# Mutating a nanobody against TnpV

The target is the TnpV protein from Eubacteriales, possibly a single domain of it.

Target sequence: MQKLAPHYTDEKTGIAYTLVGDYYLPDFSLAVESEPQEEYVIGRYGRMRANYLKNHRRTLYSGLLMSGKLHEHLHEVEERAMRQVEDIVQHFAKTEGTDERLKAENQMRWVGLMNNYRHCAEEIVLKEVVFE

Starting nanobody, numbered sequentially along the chain: QVQLQESGGGLVQAGGSLRLSCAVSGSISSIEAMDWYRQAPGKQRELVASLFSDGTANYADSVKGRFTITRDNAKNTVYLQMNSLKPEDTAVYYCHADVSNAGNGPRLDDYWGQGTQVTVSS

Every structure and effect described here comes from computational prediction, not from measurement.

## Met34Val

Met34, in the binder's CDR1, has no stable contact with the target. The valine mutant is predicted to bind about as well as the starting nanobody, which remains the working design.

Val34 is equally out of contact. The pose shifts and binder Gln44 gains a hydrogen bond to target Glu86, with no clear net benefit. The position seems to accept a smaller hydrophobic residue.

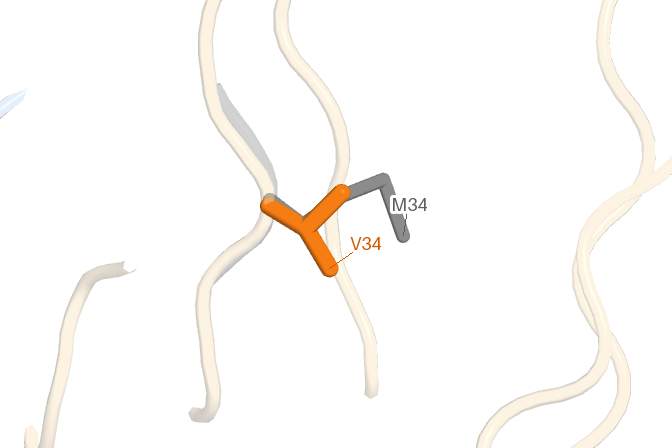
Met34Val, with the old side chain in gray and the new one in orange; target residues, blue in these close-ups, are too distant to appear here. These views use one predicted model apiece and draw its polar contacts as dashes; a bond that most other predictions lack is treated as absent in the text.

## Phe52Gln

Phe52 in CDR2 packs against target Arg47. For the change to glutamine, the predicted binding verdict is favorable, and this mutant becomes the working design.

Gln52 makes no lasting contact. Elsewhere, binder Asn58 now rests on target Val41, while binder Lys64 loses its salt bridge to target Glu39. These changes do not obviously explain the gain, but the aromatic ring against Arg47 appears dispensable.

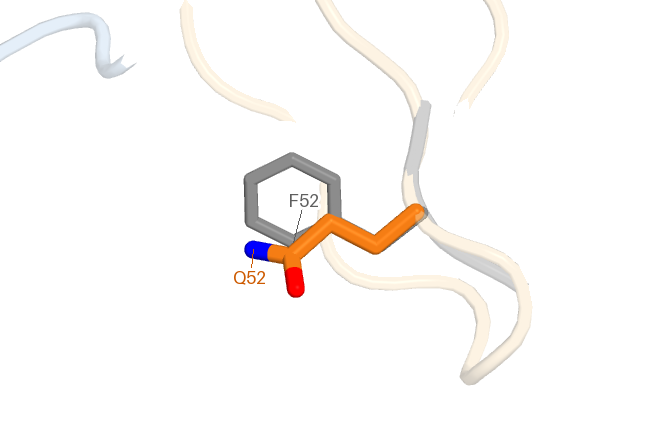
Phe52Gln, with the old binder overlaid on the new pose and no target residue near enough to draw.

## Glu32Pro

Glu32 in CDR1 hydrogen-bonds to target Asn51. Proline here pushes predicted binding sharply downward, and the mutation is dropped.

The mutant has no reliable placement on the target, so its contacts cannot be read. Proline cannot replace the side-chain hydrogen bond, and its ring restricts the backbone, which may distort the loop.

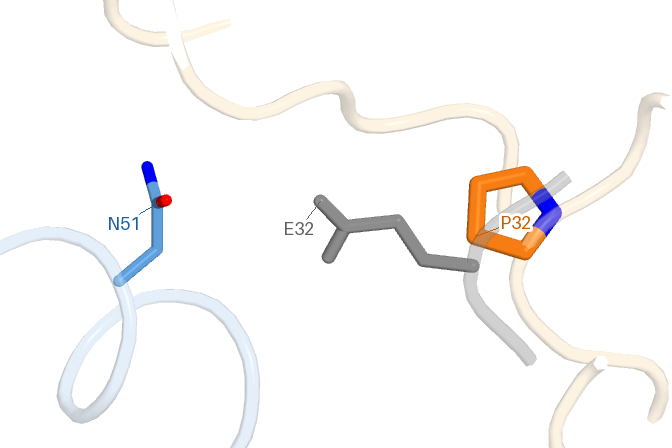
Glu32Pro, shown with target Asn51.

## Asp54Glu

Asp54 in CDR2 makes no consistent target contact. With glutamate in its place, predicted binding is on par with the working design, which stays unchanged.

Glu54 does not engage the target either. Keeping the charge and adding one methylene probably matters little at a position outside the interface.

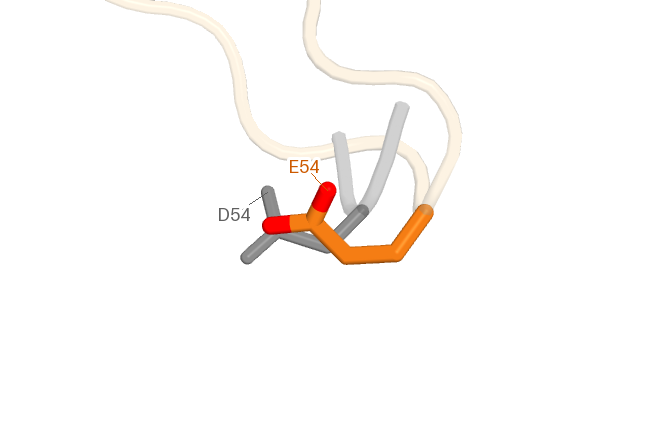
Asp54Glu, with no target residue close enough to show.

## Leu108Asp

Leu108 in CDR3 packs against target Met48, and its backbone hydrogen-bonds to target Arg44. The prediction for aspartate is strongly unfavorable, so leucine stays.

Asp108 keeps the backbone bond but loses the Met48 packing. The pose moves, and binder Pro106 leaves target Asn51 and Tyr52. Binder Arg107 reaches Met48 but also comes near the like charge of target Arg44, while binder Trp112 meets target Arg118. A carboxylate is probably a poor partner for the nonpolar Met48, and it finds no salt bridge despite the arginines nearby.

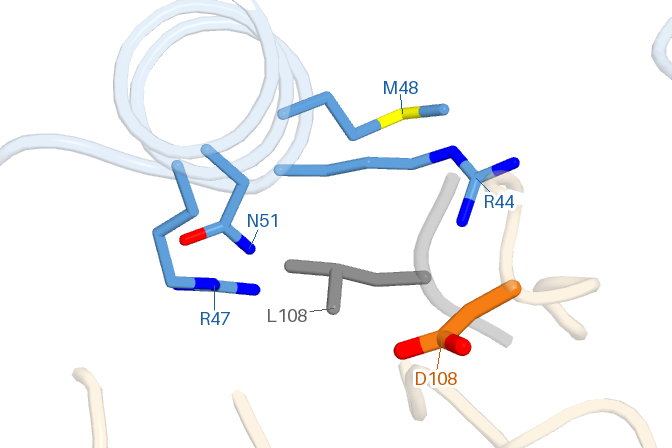
Leu108Asp beside target Arg44, Arg47, Met48 and Asn51.

## Glu32Leu and Gly55Trp

This mutant changes Glu32, the CDR1 partner of target Asn51, along with Gly55, a CDR2 residue with no regular target contact. Together the mutations move predicted binding downward, and neither is kept.

Neither Leu32 nor Trp55 settles against the target. Losing the Asn51 hydrogen bond would fit both this result and the proline result. However, replacing a flexible glycine with tryptophan could also strain CDR2, and the two effects cannot be separated.

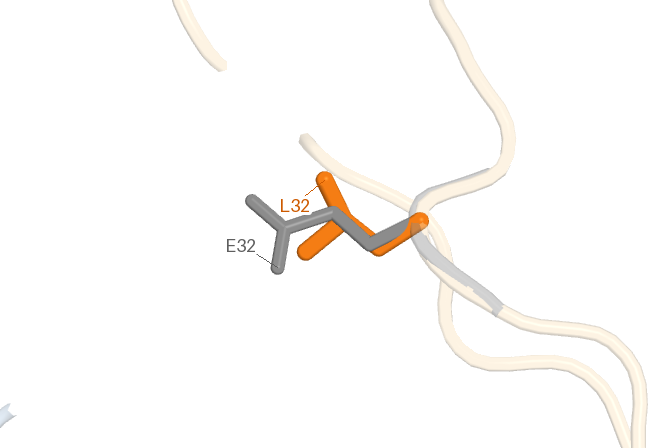
Glu32Leu, with the old binder overlaid on the new pose and no target residue within drawing range.

## Asn58Tyr

Asn58 in CDR2 lies against Val41, in a loop of the target. The tyrosine mutant is predicted to bind far more loosely than the working design and is set aside.

Tyr58 still touches Val41 and also reaches target His71, and the pose shifts. The contacts alone do not account for the loss. A rigid ring may fit here only by displacing the binder, so an added contact need not be an improvement.

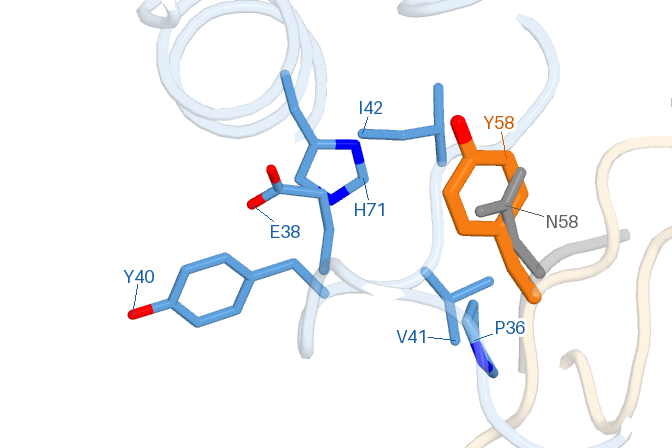
Asn58Tyr with target Pro36, Glu38, Tyr40, Val41, Ile42 and His71.

## Asp35Asn

Asp35 in CDR1 forms a salt bridge with target Arg47. For asparagine, the computed verdict is unfavorable, and aspartate is retained.

Asn35 only grazes Arg47. In the shifted pose, binder Ala33 and Ser50 also lose Arg47, and Asn58 leaves target Val41. The binder's framework gains contacts, Tyr37 with target Met82 and Gln44 with the backbone of target Glu79, but its Arg45 approaches the positive target Arg118. Since asparagine is nearly the same size as aspartate, the missing charge is the likely cause.

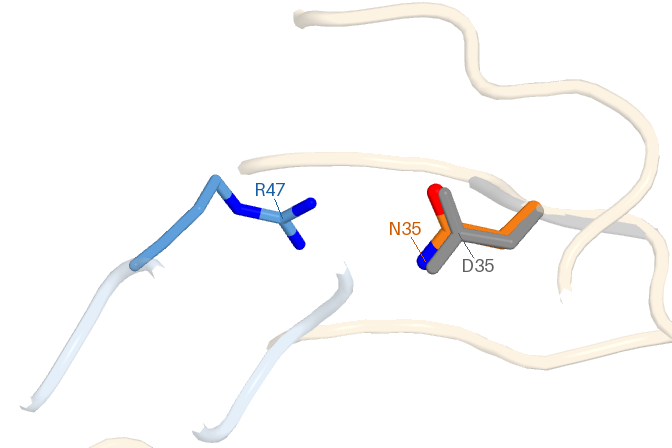
Asp35Asn and target Arg47, with the old binder overlaid on the new pose.

## Asp98Val

Asp98 in CDR3 packs on target Arg44 and forms salt bridges with both Arg44 and Arg47. Valine drives predicted binding steeply down, and the working design stands.

No dependable complex emerges for this mutant. One carboxylate serves two arginines here, and a nonpolar replacement presumably leaves both charges poorly compensated at the heart of the interface.

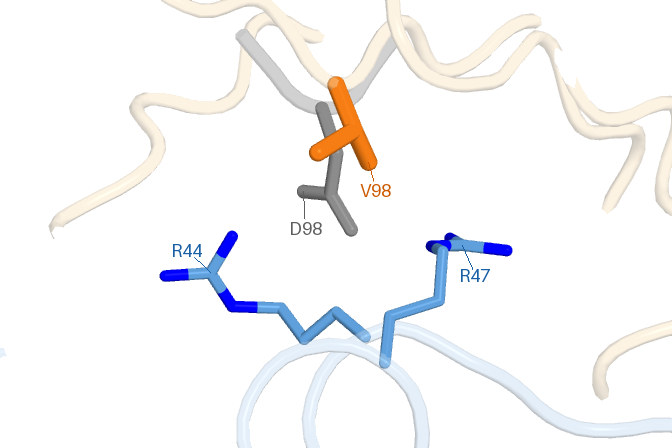
Asp98Val overlaid on the earlier design's pose, with target Arg44 and Arg47.

## Asn58Arg and Tyr111Trp

Asn58 in CDR2 touches target Val41, while Tyr111 in CDR3 has no persistent target contact. The double mutant is predicted to bind more tightly and becomes the working design.

Arg58 packs against target Tyr40, Val41 and His71, whereas Trp111 stays out of contact. Arginine's flexible chain may follow this loop more easily than tyrosine's ring does, and its charge could suit the nearby target Glu38 and Glu39, although no salt bridge appears. The gain belongs to the pair, since neither mutation is tested alone.

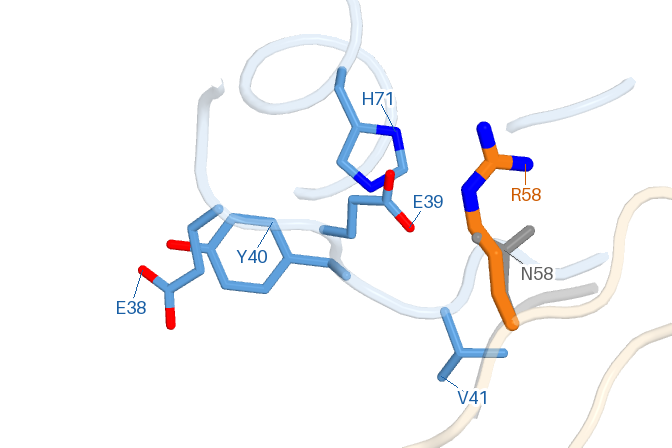
Asn58Arg beside target Glu38, Glu39, Tyr40, Val41 and His71.

## Asp110Phe

Asp110 in CDR3 packs on target Arg44 and forms a salt bridge with it, while sitting near the like charge of target Glu122. The predicted verdict on phenylalanine is strongly favorable, and this mutant is the new working design.

Phe110 packs against target Arg44, Arg118, His119 and Glu122, and its backbone hydrogen-bonds to His119. The pose shifts, bringing binder Tyr37 to target Glu78 and Met82, and binder Gln44 to target Arg83. Binder Ala33, Arg58 and Pro106 give up their packing on target Arg47, His71 and Asn51, respectively.

The ring probably helps by removing the repulsion from Glu122 and by covering the nonpolar parts of several helical side chains. That appears to outweigh the lost salt bridge, perhaps because Asp98 still pairs with Arg44.

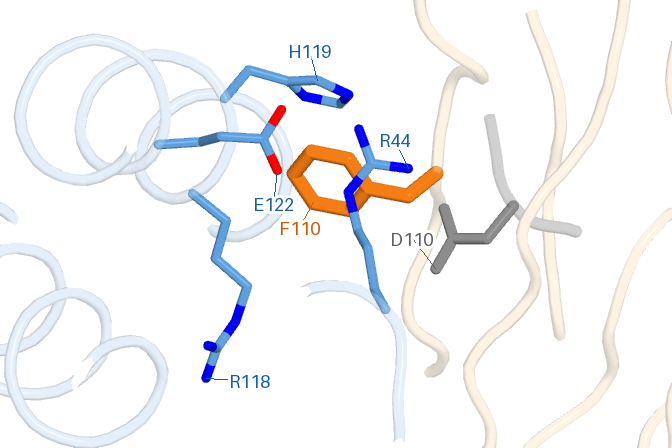
Asp110Phe among target Arg44, Arg118, His119 and Glu122.

## Arg58Val and Asp98Gln

Arg58 in CDR2 now lies along target Glu39, Tyr40 and Val41, and Asp98 in CDR3 still bridges target Arg44 and Arg47. Changing both sends predicted binding far downward, so neither mutation is carried forward.

The mutant cannot be placed on the target with confidence. Glutamine is polar but uncharged, and losing the Asp98 charge would fit the Asp98Val result. The short Val58 may also cover less of the target loop, but its share of the loss is unknown.

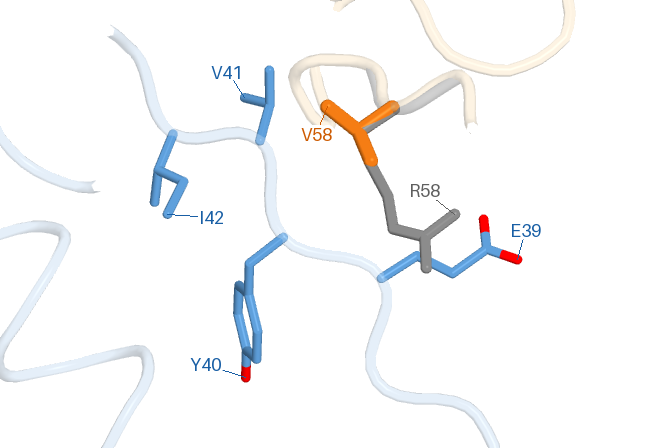
Arg58Val overlaid on the earlier design's pose, with target Glu39, Tyr40, Val41 and Ile42.

## Asp109Arg

Asp109 in CDR3 hydrogen-bonds to target His119. The arginine mutant is expected to bind more loosely than the working design and is not kept.

Arg109 instead bonds to the backbone of target Val20 and packs on Leu25. Binder Arg107 and Asp98 also meet the target's N-terminal region, at Thr18 and Leu30 respectively. Meanwhile binder Tyr37 loses target Glu78, Ser50 loses Arg47, and Arg107 loses Met48. The longer, oppositely charged side chain seems to trade established helix contacts for less useful ones.

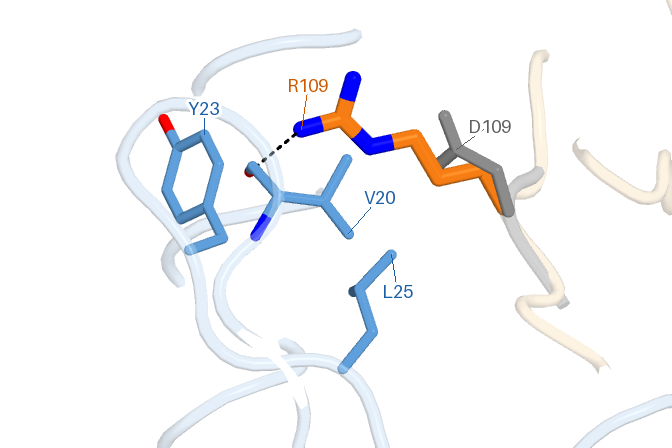
Asp109Arg with target Val20, Tyr23 and Leu25, the old binder overlaid on the new pose.

## Ala33Pro and Arg58Tyr

Ala33 in CDR1 only brushes target Arg47, while Arg58 in CDR2 spans target Glu39 to Val41. For this pair, the predicted verdict is strongly unfavorable, and both mutations are discarded.

Pro33 has no stable contact, and Tyr58 retains only Val41. Binder Arg45 gains packing on target Met82, but binder Arg107 loses target Met48, Leu126 and its salt bridge to Glu123. The result agrees with the earlier tyrosine at position 58, though proline may also disturb CDR1.

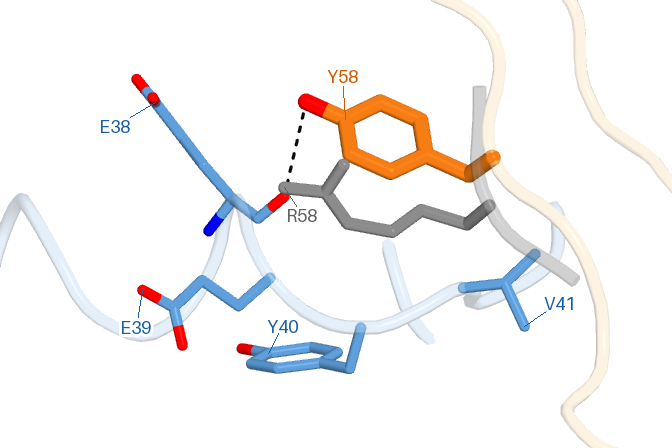
Arg58Tyr beside target Glu38, Glu39, Tyr40 and Val41.

## Asp35Gly and Tyr59Phe

Asp35 in CDR1 holds its salt bridge to target Arg47, and Tyr59 in CDR2 lightly touches target Glu39 and Val41. The two mutations pull predicted binding down heavily, leaving the working design as it is.

No trustworthy pose is found. Glycine removes the charge that already seemed important in Asp35Asn, making it the likelier cause, although the loss of the Tyr59 hydroxyl is not tested separately.

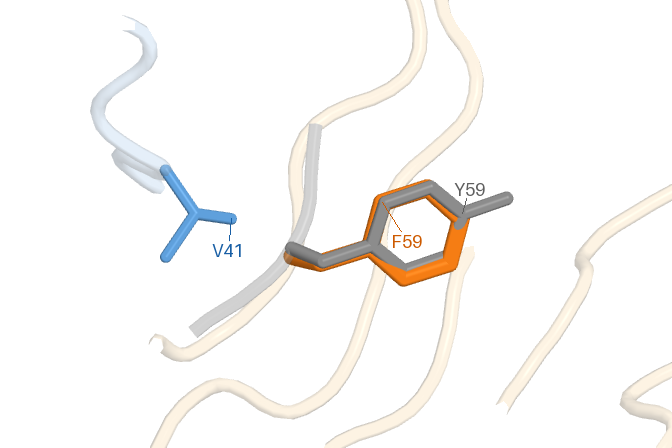
Tyr59Phe overlaid on the earlier design's pose, with target Val41.

## The resulting design

The best design overall carries Phe52Gln, Asn58Arg, Asp110Phe and Tyr111Trp. It is predicted to bind far better than the starting nanobody, with a confidently modelled interface.

Final sequence: QVQLQESGGGLVQAGGSLRLSCAVSGSISSIEAMDWYRQAPGKQRELVASLQSDGTARYADSVKGRFTITRDNAKNTVYLQMNSLKPEDTAVYYCHADVSNAGNGPRLDFWWGQGTQVTVSS

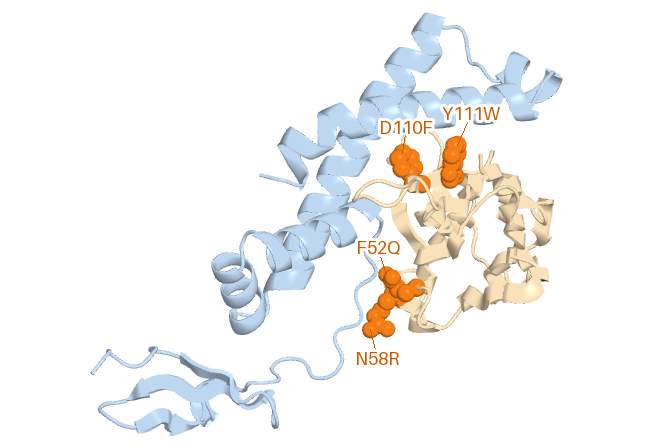
The whole final complex, with the target in pale blue, the binder in pale orange and the side chains that differ from the start as orange spheres.

## What TnpV wants from a binder

The predictions favor acidic side chains opposite target Arg44 and Arg47. Binder Asp98 pairs with both, and Asp35 pairs with Arg47, supported by a hydrogen bond from Ser50. Every mutant that removes either charge is predicted to bind less well.

Along the target helix from Asn115 to Leu126, they favor an aromatic ring at binder position 110, with Asp109 beside it bonding to His119. In the final model, binder Trp111 and Trp112 also pack on this helix, and Arg107 pairs with target Glu122 and Glu123. Leucine is preferred to aspartate at 108. On the target loop from Glu39 to Val41, the favored designs place arginine at binder position 58, though it arrives together with Trp111.

The predictions argue against tyrosine at 58, arginine at 109 and proline at 32, and against keeping an acid at 110 next to target Glu122. Conservative changes at 34 and 54, away from the target, make little predicted difference.